A helical minibinder against a Hydrogenedentes metallo-beta-lactamase domain

The target is a metallo-beta-lactamase domain-containing protein from a Hydrogenedentes bacterium, and the sequence used here may be just one domain of it. The site is made largely of loops in its C-terminal part, flanked by helical residues and a little strand. The binder has 64 residues in three helices. Nothing was measured at the bench: every structure and every outcome below is a computed prediction.

Target sequence: MILKHFRLNPIEVNCFIVACSETKEAMIVDIGEWVPEIPDYVKEQGLNLATIFITHDHHDHTDALEEATKHFGAHTISCTARPGGYTVDRVVGSDDEVTVGTLTGRVVDTCGHTPVGVSLIFPGHVFSGDALFAGSVGGTTNEEDYNMQLENIRTNLFTLPGHYEVHSGHGPSTTIAVERGSNPFFV

Starting binder: SKGAEALLEALRQFDSKESAIKYVESMLEWWEAQIEATKGIPKLHEKAKIQKEILEEVLKELKQ

Computed backbone of the complex, before any changes:
């Protein structure tokens, strides 16, 4: 698997490209800003950007969805029908699968930060959106959503092998082992 | 704290100390707003205060 991380703007909104090294098929995970570095990387690496996946419906993860989709002619996937007001081609939920070439990604429920929100799991890698961060979790507005988000993370993410890398919507990448052992919301 | 140490290690992935500081300052601003917004929700209010304290520890270490 090829993974490219773009840290967009000074607040570090993350955009990821996941590519199958065998087929060169690629997926974008969250697209909050359209910058030349993204299409330039795809072209320079000879990638076929076939899919755009949105983890949750917040502006900083969806603002460039329409523009990127038109540029690549990509198939759009999200946990809700109209992230950022853009109608996606496929709506997915817990236990659904997505593919990137020969790679299979599994969708899991990690809602709470938003009413509907998912994480995407490939072998060795988790794209957690704004559910789980290095040293934090996504904010919630009430105790029920807070407890639900933490339980979703415990059940669906912390049960993964500890070496799995966690790539969140903001900030640095981390691992399941590190967060399970030291994240202040869980320890 | 262990949480602060883990976050400091992960922040080494940033291409500069200044970028890491800007990220932590953004997180601090957000959690400060959460402290105010959660005054009526004791569990969330307490967690927001803890998160702010950890981020303050991290920021202090980054600025050394």

Each variant is made from, and compared with, the working design, meaning the best one so far. All substitutions are in the binder.

1. Gln13Glu, Phe14His and Ile54Met come together. Gln13, in helix 1, lies against target Pro172 and Ser173 and hydrogen-bonds to the Ser173 backbone. Phe14, in the following loop, covers target Arg7, Gly171 and Pro172, while Ile54 in helix 3 meets target Pro184. The variant is predicted to bind far worse and is dropped. It cannot be placed reliably on the target. Added charge and polarity beside Pro172 may be responsible, but the three effects cannot be separated.

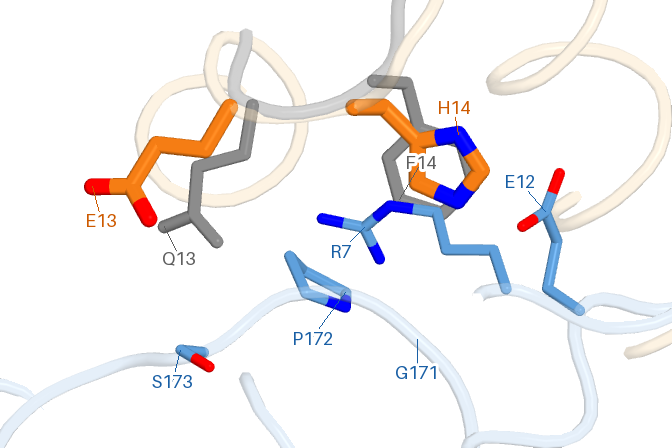
Gln13Glu and Phe14His, laid onto the earlier design's pose near target Arg7, Gly171, Pro172 and Ser173, with old side chains gray, new ones orange and target residues blue. Dashes in these pictures mark polar contacts in a single prediction; the text follows the consensus of the predictions, so the two can differ.

2. Leu11Ile, Phe14Tyr and Tyr23Met alter three residues that converge on target Pro172. Leu11 reaches it from helix 1, and Tyr23, from helix 2, also touches target His170 and Gly171. Together they are predicted to destabilize the complex severely, so the starting design stays. No dependable binding mode emerges. Reshaping so much of the proline's surroundings may spoil the fit, though no single substitution can be blamed.

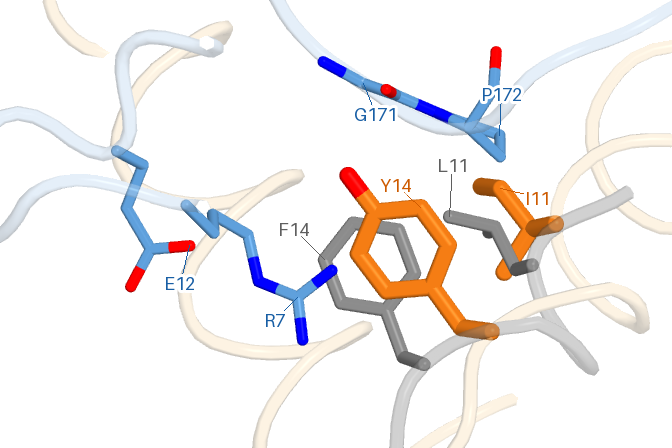
Phe14Tyr and Leu11Ile near target Arg7, Glu12, Gly171 and Pro172.

3. Gln13Trp puts an indole where glutamine contacts target Pro172 and Ser173. Predicted binding is much worse, and the substitution is rejected. Trp13 keeps those contacts, including the backbone hydrogen bond, and binder Asp15 gains a salt bridge to target Arg7, but binder Ala10 comes off Pro172. The bulky ring may lever helix 1 away, although the contacts hardly account for so large a loss.

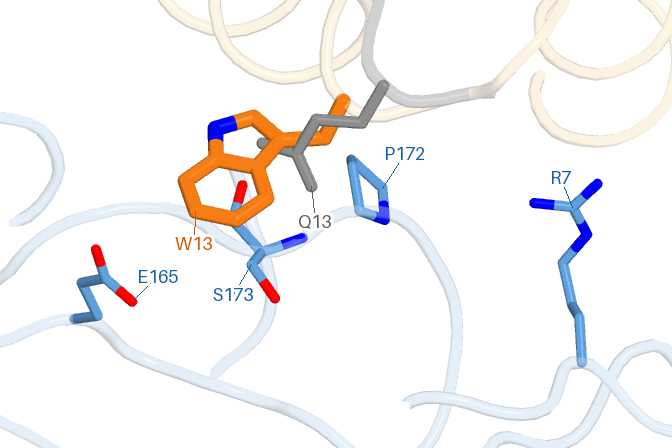
Gln13Trp with target Arg7, Glu165, Pro172 and Ser173.

4. Leu11Ala trims the leucine resting on target Pro172 to a methyl group. This alone is predicted to destabilize the complex greatly, and Leu11 is retained. The variant's position on the target becomes uncertain. Alanine suits a helix, so the likely cost is lost hydrophobic bulk, whether against the proline or within the binder's own bundle.

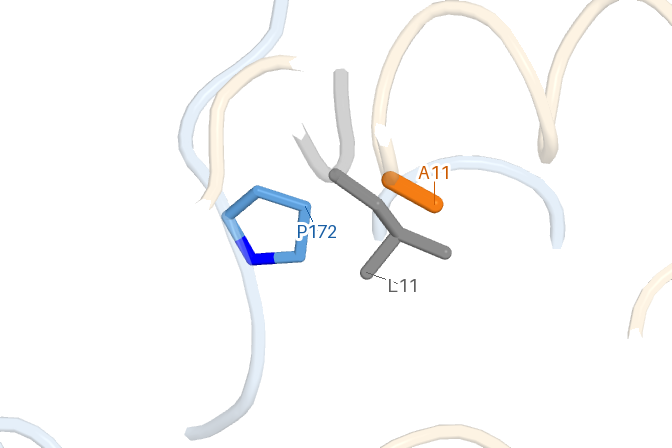
Leu11Ala beside target Pro172.

5. Ala10Pro, Tyr23Phe and Lys43Gln change a residue in each helix. Ala10 and Tyr23 both touch target Pro172, while Lys43 runs along target Glu143 and Tyr146 and hydrogen-bonds to Asn147. The combination is predicted to bind far worse and is set aside. No trustworthy complex is obtained. Proline is the natural suspect, since it lacks the amide hydrogen a helix needs, but it is not tested alone.

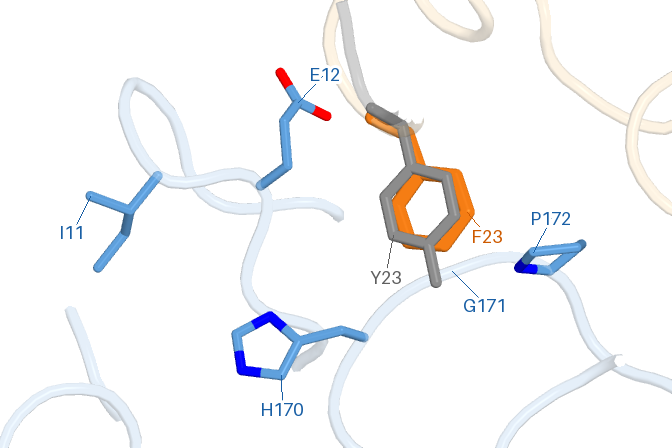
Tyr23Phe with target Ile11, Glu12, His170, Gly171 and Pro172.

6. Phe14Leu and Tyr23Ser replace the aromatic rings over target Gly171 and Pro172, and Leu44Tyr enlarges a helix 3 residue that meets target Asn142, Glu143 and Tyr146. The prediction is a heavily destabilized complex, leaving the starting design in place. Again the docking is unresolved. Flat rings sit well against proline and the exposed backbone at glycine, so losing both is a plausible cause, though Tyr44 may contribute.

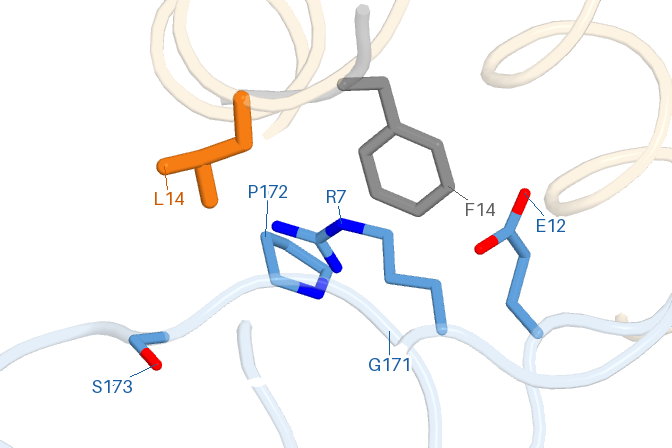
Phe14Leu, laid onto the earlier design's pose, near target Arg7, Gly171, Pro172 and Ser173.

7. Met27Lys puts a charge in helix 2, where methionine only grazes target Ser136. The substitution is predicted to stabilize the complex, and this variant becomes the working design. Lys27 has no persistent target contact, and binder Leu44 loses touch with target Glu143, so the contacts do not explain the gain. Lysine may simply suit a partly exposed position better.

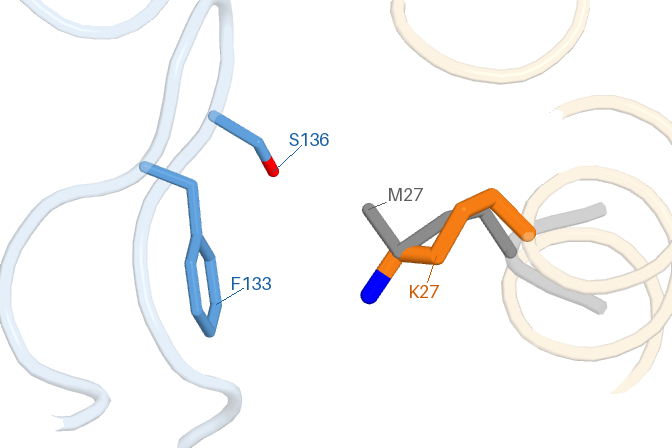
Met27Lys near target Phe133 and Ser136.

8. Ala6Gly removes a helix 1 methyl group that just brushes target Val178 and Ser182. The variant is predicted to bind much worse, so Ala6 stays. Gly6 shows the same faint contacts. That suggests a cause within the binder, where glycine's flexibility could loosen the helix that presents Ala10, Leu11 and Gln13.

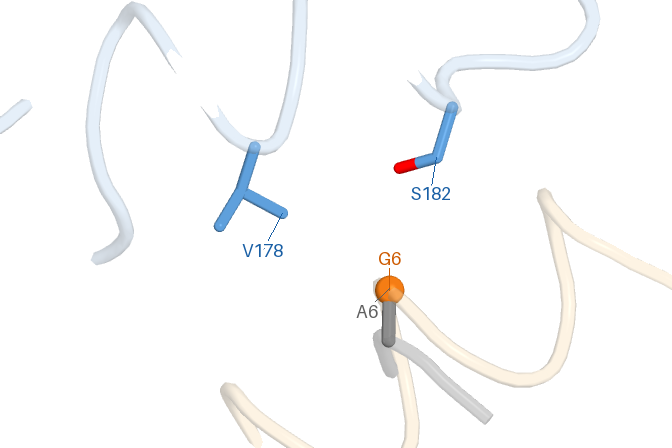
Ala6Gly with target Val178 and Ser182.

9. Ile41Leu changes a residue in the loop before helix 3, lightly in touch with target Thr141, Asn142 and Glu143. Predicted binding is essentially unchanged, and the substitution is not kept. Leu41 and binder Leu44 now lie against target Glu143, while binder Lys43 leaves target Tyr146 and Leu44 leaves target Asn142. The gains and losses appear to cancel.

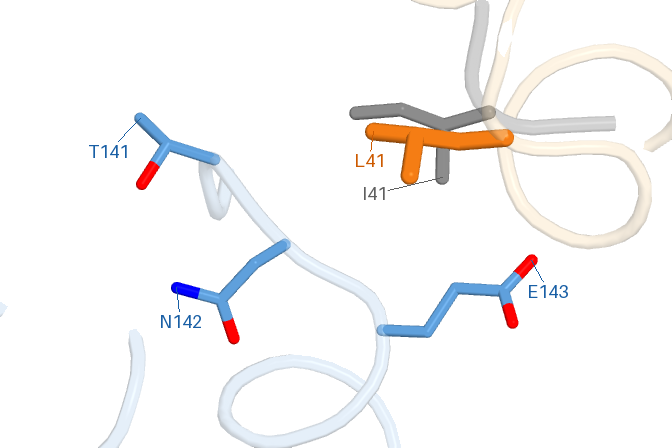
Ile41Leu with target Thr141, Asn142 and Glu143.

10. Phe14Tyr, Leu44Ile and Gln51Met are combined. Phe14 covers target Arg7, Gly171 and Pro172, and Leu44 meets target Asn142 and Tyr146. Gln51, in helix 3, touches target Phe185 and hydrogen-bonds to Ser136 and the Gly135 backbone. This variant is predicted to bind better, and all three substitutions join Lys27 in the working design. Tyr14 preserves the ring's contacts, Ile44 keeps only Tyr146, and binder Ile41 settles against target Glu143. Met51 gives up the hydrogen bonds and spans target Pro184 and Phe185, a greasy patch that should suit methionine, although the credit cannot be divided. Tyr14 is evidently acceptable here, which shifts suspicion in variant 2 toward Ile11 and Met23.

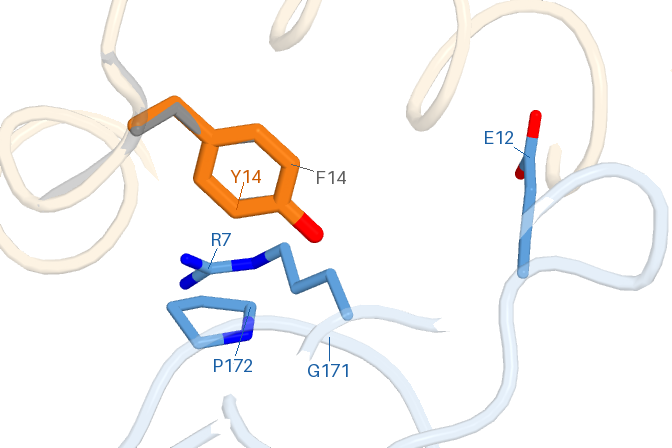
Phe14Tyr with target Arg7, Glu12, Gly171 and Pro172.

11. Lys2Ser shortens a residue at the start of helix 1 that now hydrogen-bonds to the backbone of target Gly181 and lies along Ser182. Little change in stability is predicted, and Lys2 remains. Ser2 loses the hydrogen bond and only skims Ser182. A bond from a flexible, solvent-exposed lysine is probably worth little.

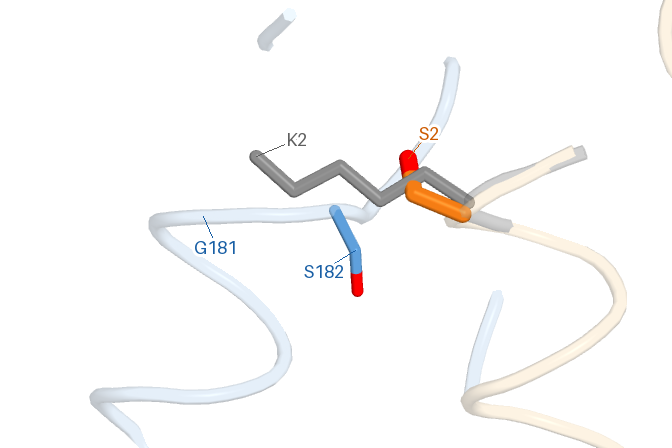
Lys2Ser with target Gly181 and Ser182.

12. Gly3Ser, Tyr23Phe and Lys43Gln follow. Gly3 is marginally in contact with target Ser182, and Tyr23 covers target Gly171 and Pro172. Lys43 touches target Tyr146, hydrogen-bonds to Asn147 and now forms a salt bridge with Glu143. The variant is predicted to bind about equally well and is not adopted. Ser3 hydrogen-bonds to the Ser182 backbone and reaches target Pro184, Phe23 keeps the ring's contacts, and Gln43 holds Tyr146 and Asn147 but loses Glu143. Unless Ser3 is compensating, neither the hydroxyl at 23 nor the charge at 43 matters much, which strengthens the case against Pro10 in variant 5.

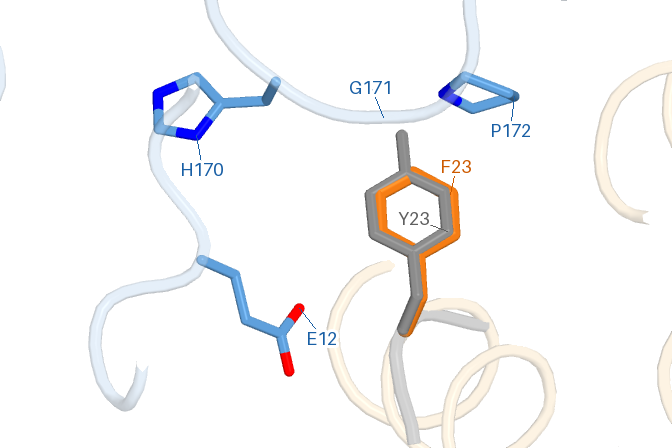
Tyr23Phe with target Glu12, His170, Gly171 and Pro172.

13. Gln13Ser and Tyr14Asp shorten the pair that covers the target's Gly171 to Ser173 stretch, and Ile54Phe enlarges the residue on target Pro184. The set is predicted to destabilize the complex and is discarded. Ser13 makes no lasting contact. Asp14 forms a salt bridge with target Arg7 and still touches Pro172, but leaves Gly171, while Phe54 reaches target Gly135 as well as Pro184. Elsewhere, binder Met51 gains target Ser136, but binder Lys2 and Lys43 lose contacts. The salt bridge probably cannot repay the lost ring and backbone hydrogen bond, though Phe54 may share the blame.

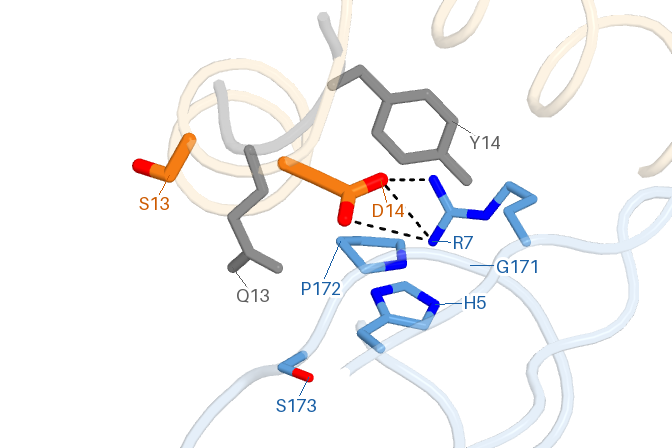
Tyr14Asp and Gln13Ser with target Arg7, Gly171, Pro172 and Ser173.

14. Ala6Val adds a branched side chain where alanine skirts target Val178 and Ser182. The predicted effect is negligible, and alanine is retained. Val6 is no more engaged, while binder Lys47 gains target Pro184 and binder Lys2 loses its bond to target Gly181. Taken with the glycine result, this suggests that the position needs a side chain to restrain the backbone more than to grip the target.

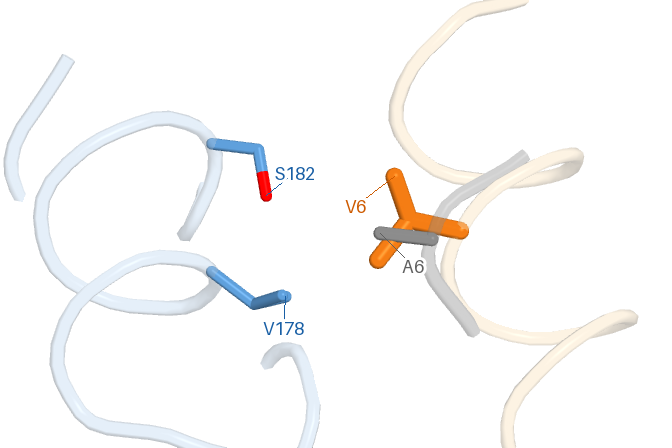
Ala6Val with target Val178 and Ser182.

15. Ser26Gly removes a helix 2 side chain in glancing contact with target Glu12. The complex is predicted to be about as stable as before, and the working design stands. Gly26 makes no regular contact, and binder Met51 picks up target Ser136. The serine seems to contribute little, and glycine is tolerated better here than at position 6.

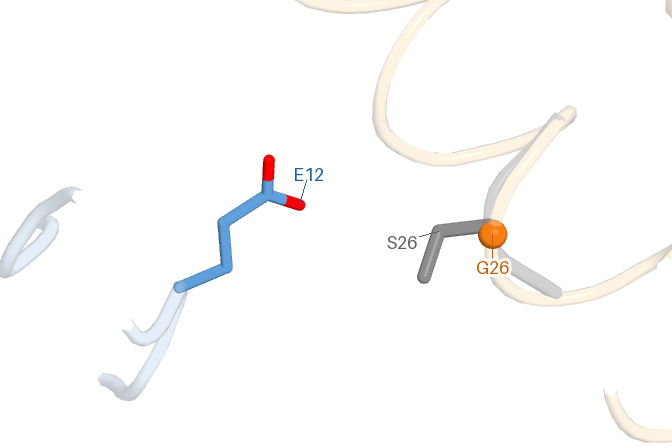
Ser26Gly beside target Glu12.

16. Tyr23Glu replaces the ring over target Gly171 and Pro172, while Met51Val and Ile54Val shorten the residues facing the target's Pro184 and Phe185 patch. The result is predicted to bind worse and is not carried forward. Glu23 keeps Gly171, loses Pro172 and sits close to the like charge of target Glu12. Val51 retains its contacts, but Val54 no longer holds Pro184. Binder Trp31 gains target Ser136, and binder Lys47 gains target Pro184 and the Val187 backbone. Repulsion and thinner cover on both prolines likely outweigh these additions.

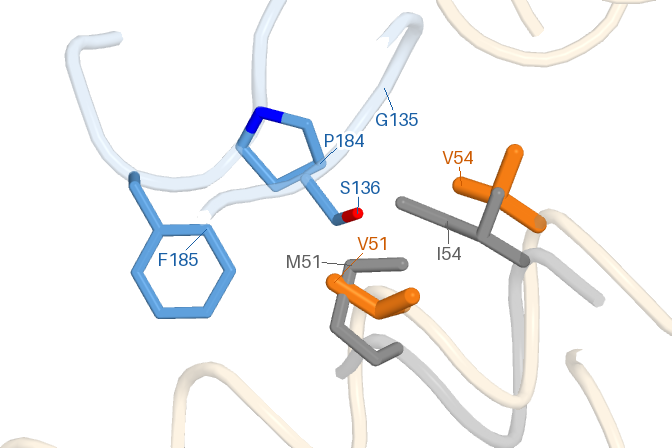
Met51Val and Ile54Val with target Gly135, Ser136, Pro184 and Phe185.

17. Lys2Glu reverses the charge of the residue that contacts target Gly181 and Ser182. It is predicted to bind much as before, so lysine stays. Glu2 remains only loosely near both and lacks the hydrogen bond. As with serine, this suggests an undemanding position on the rim.

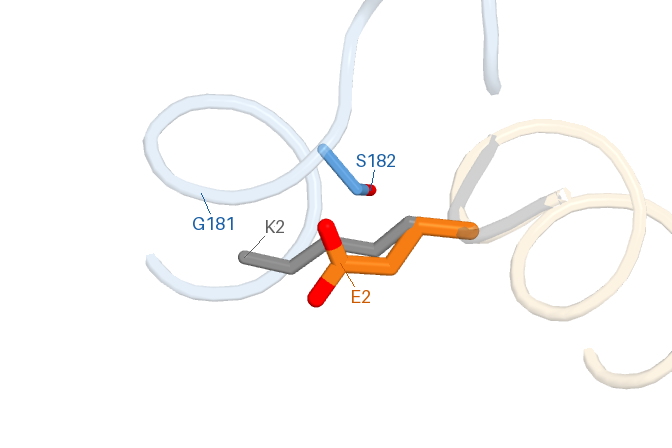
Lys2Glu with target Gly181 and Ser182.

18. Ala6Tyr, Trp31Leu and Ile44Phe redistribute aromatic bulk. Ala6 is at the fringe of target Val178 and Ser182, Trp31 in helix 2 leans on target Phe185, and Ile44 meets target Tyr146. A large destabilization is predicted, and the variant is rejected. Tyr6 engages both of its neighbors and Phe44 reaches Phe185 as well as Tyr146, but Leu31 falls out of steady contact. Binder Lys27, Ile41 and Lys47 gain contacts, whereas binder Lys2 lets go and binder Leu7 leaves target Ala134. Tyr6 may wedge helix 1 outward, and Phe44 may be a poor replacement for the tryptophan on Phe185, but neither effect is isolated.

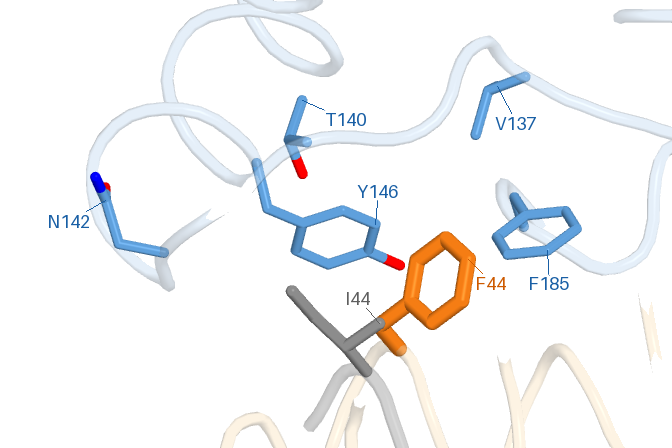
Ile44Phe with target Val137, Thr140, Asn142, Tyr146 and Phe185.

The best design is variant 10, which carries Phe14Tyr, Met27Lys, Leu44Ile and Gln51Met. It is predicted to bind far better than the starting design, and its interface is modelled with confidence.

Final binder: SKGAEALLEALRQYDSKESAIKYVESKLEWWEAQIEATKGIPKIHEKAKIMKEILEEVLKELKQ

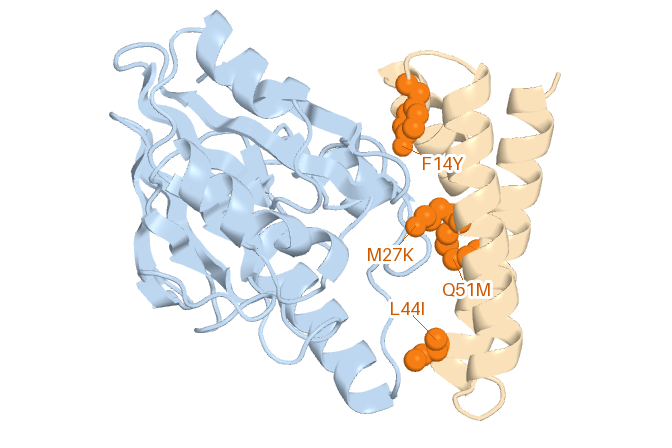
The whole final complex, with the target pale blue, the binder pale orange and the side chains that differ from the start as orange spheres.

The predictions favor a binder that closely surrounds target Pro172. That means alanine at binder position 10, a full-sized leucine at 11, glutamine at 13 bonding to the target's Ser173 backbone, and phenylalanine or tyrosine at 14 and 23. On the target's Pro184 and Phe185 patch they favor hydrophobic cover from binder Trp31, Met51 and Ile54, although these were only varied in combination. Binder Ile44 and Lys43 address target Tyr146 and its polar neighbors, and glutamine appears acceptable at 43. Lysine is preferred to methionine at 27, while positions 2, 26 and 41 accept the substitutions tried. The final model also places binder Leu7 on target Ala134, Trp30 on target Gly139 and Lys47 on target Phe185, with Lys22 paired to target Glu12, but none of these four was varied.

The changes to avoid are glycine at binder position 6, alanine at 11 and tryptophan at 13, each costly on its own. Combined variants also argue against proline within helix 1, non-aromatic residues at 14 or 23, and an acid close to target Glu12. New salt bridges to target Arg7 bring no predicted rescue when the fit around Pro172 is disturbed.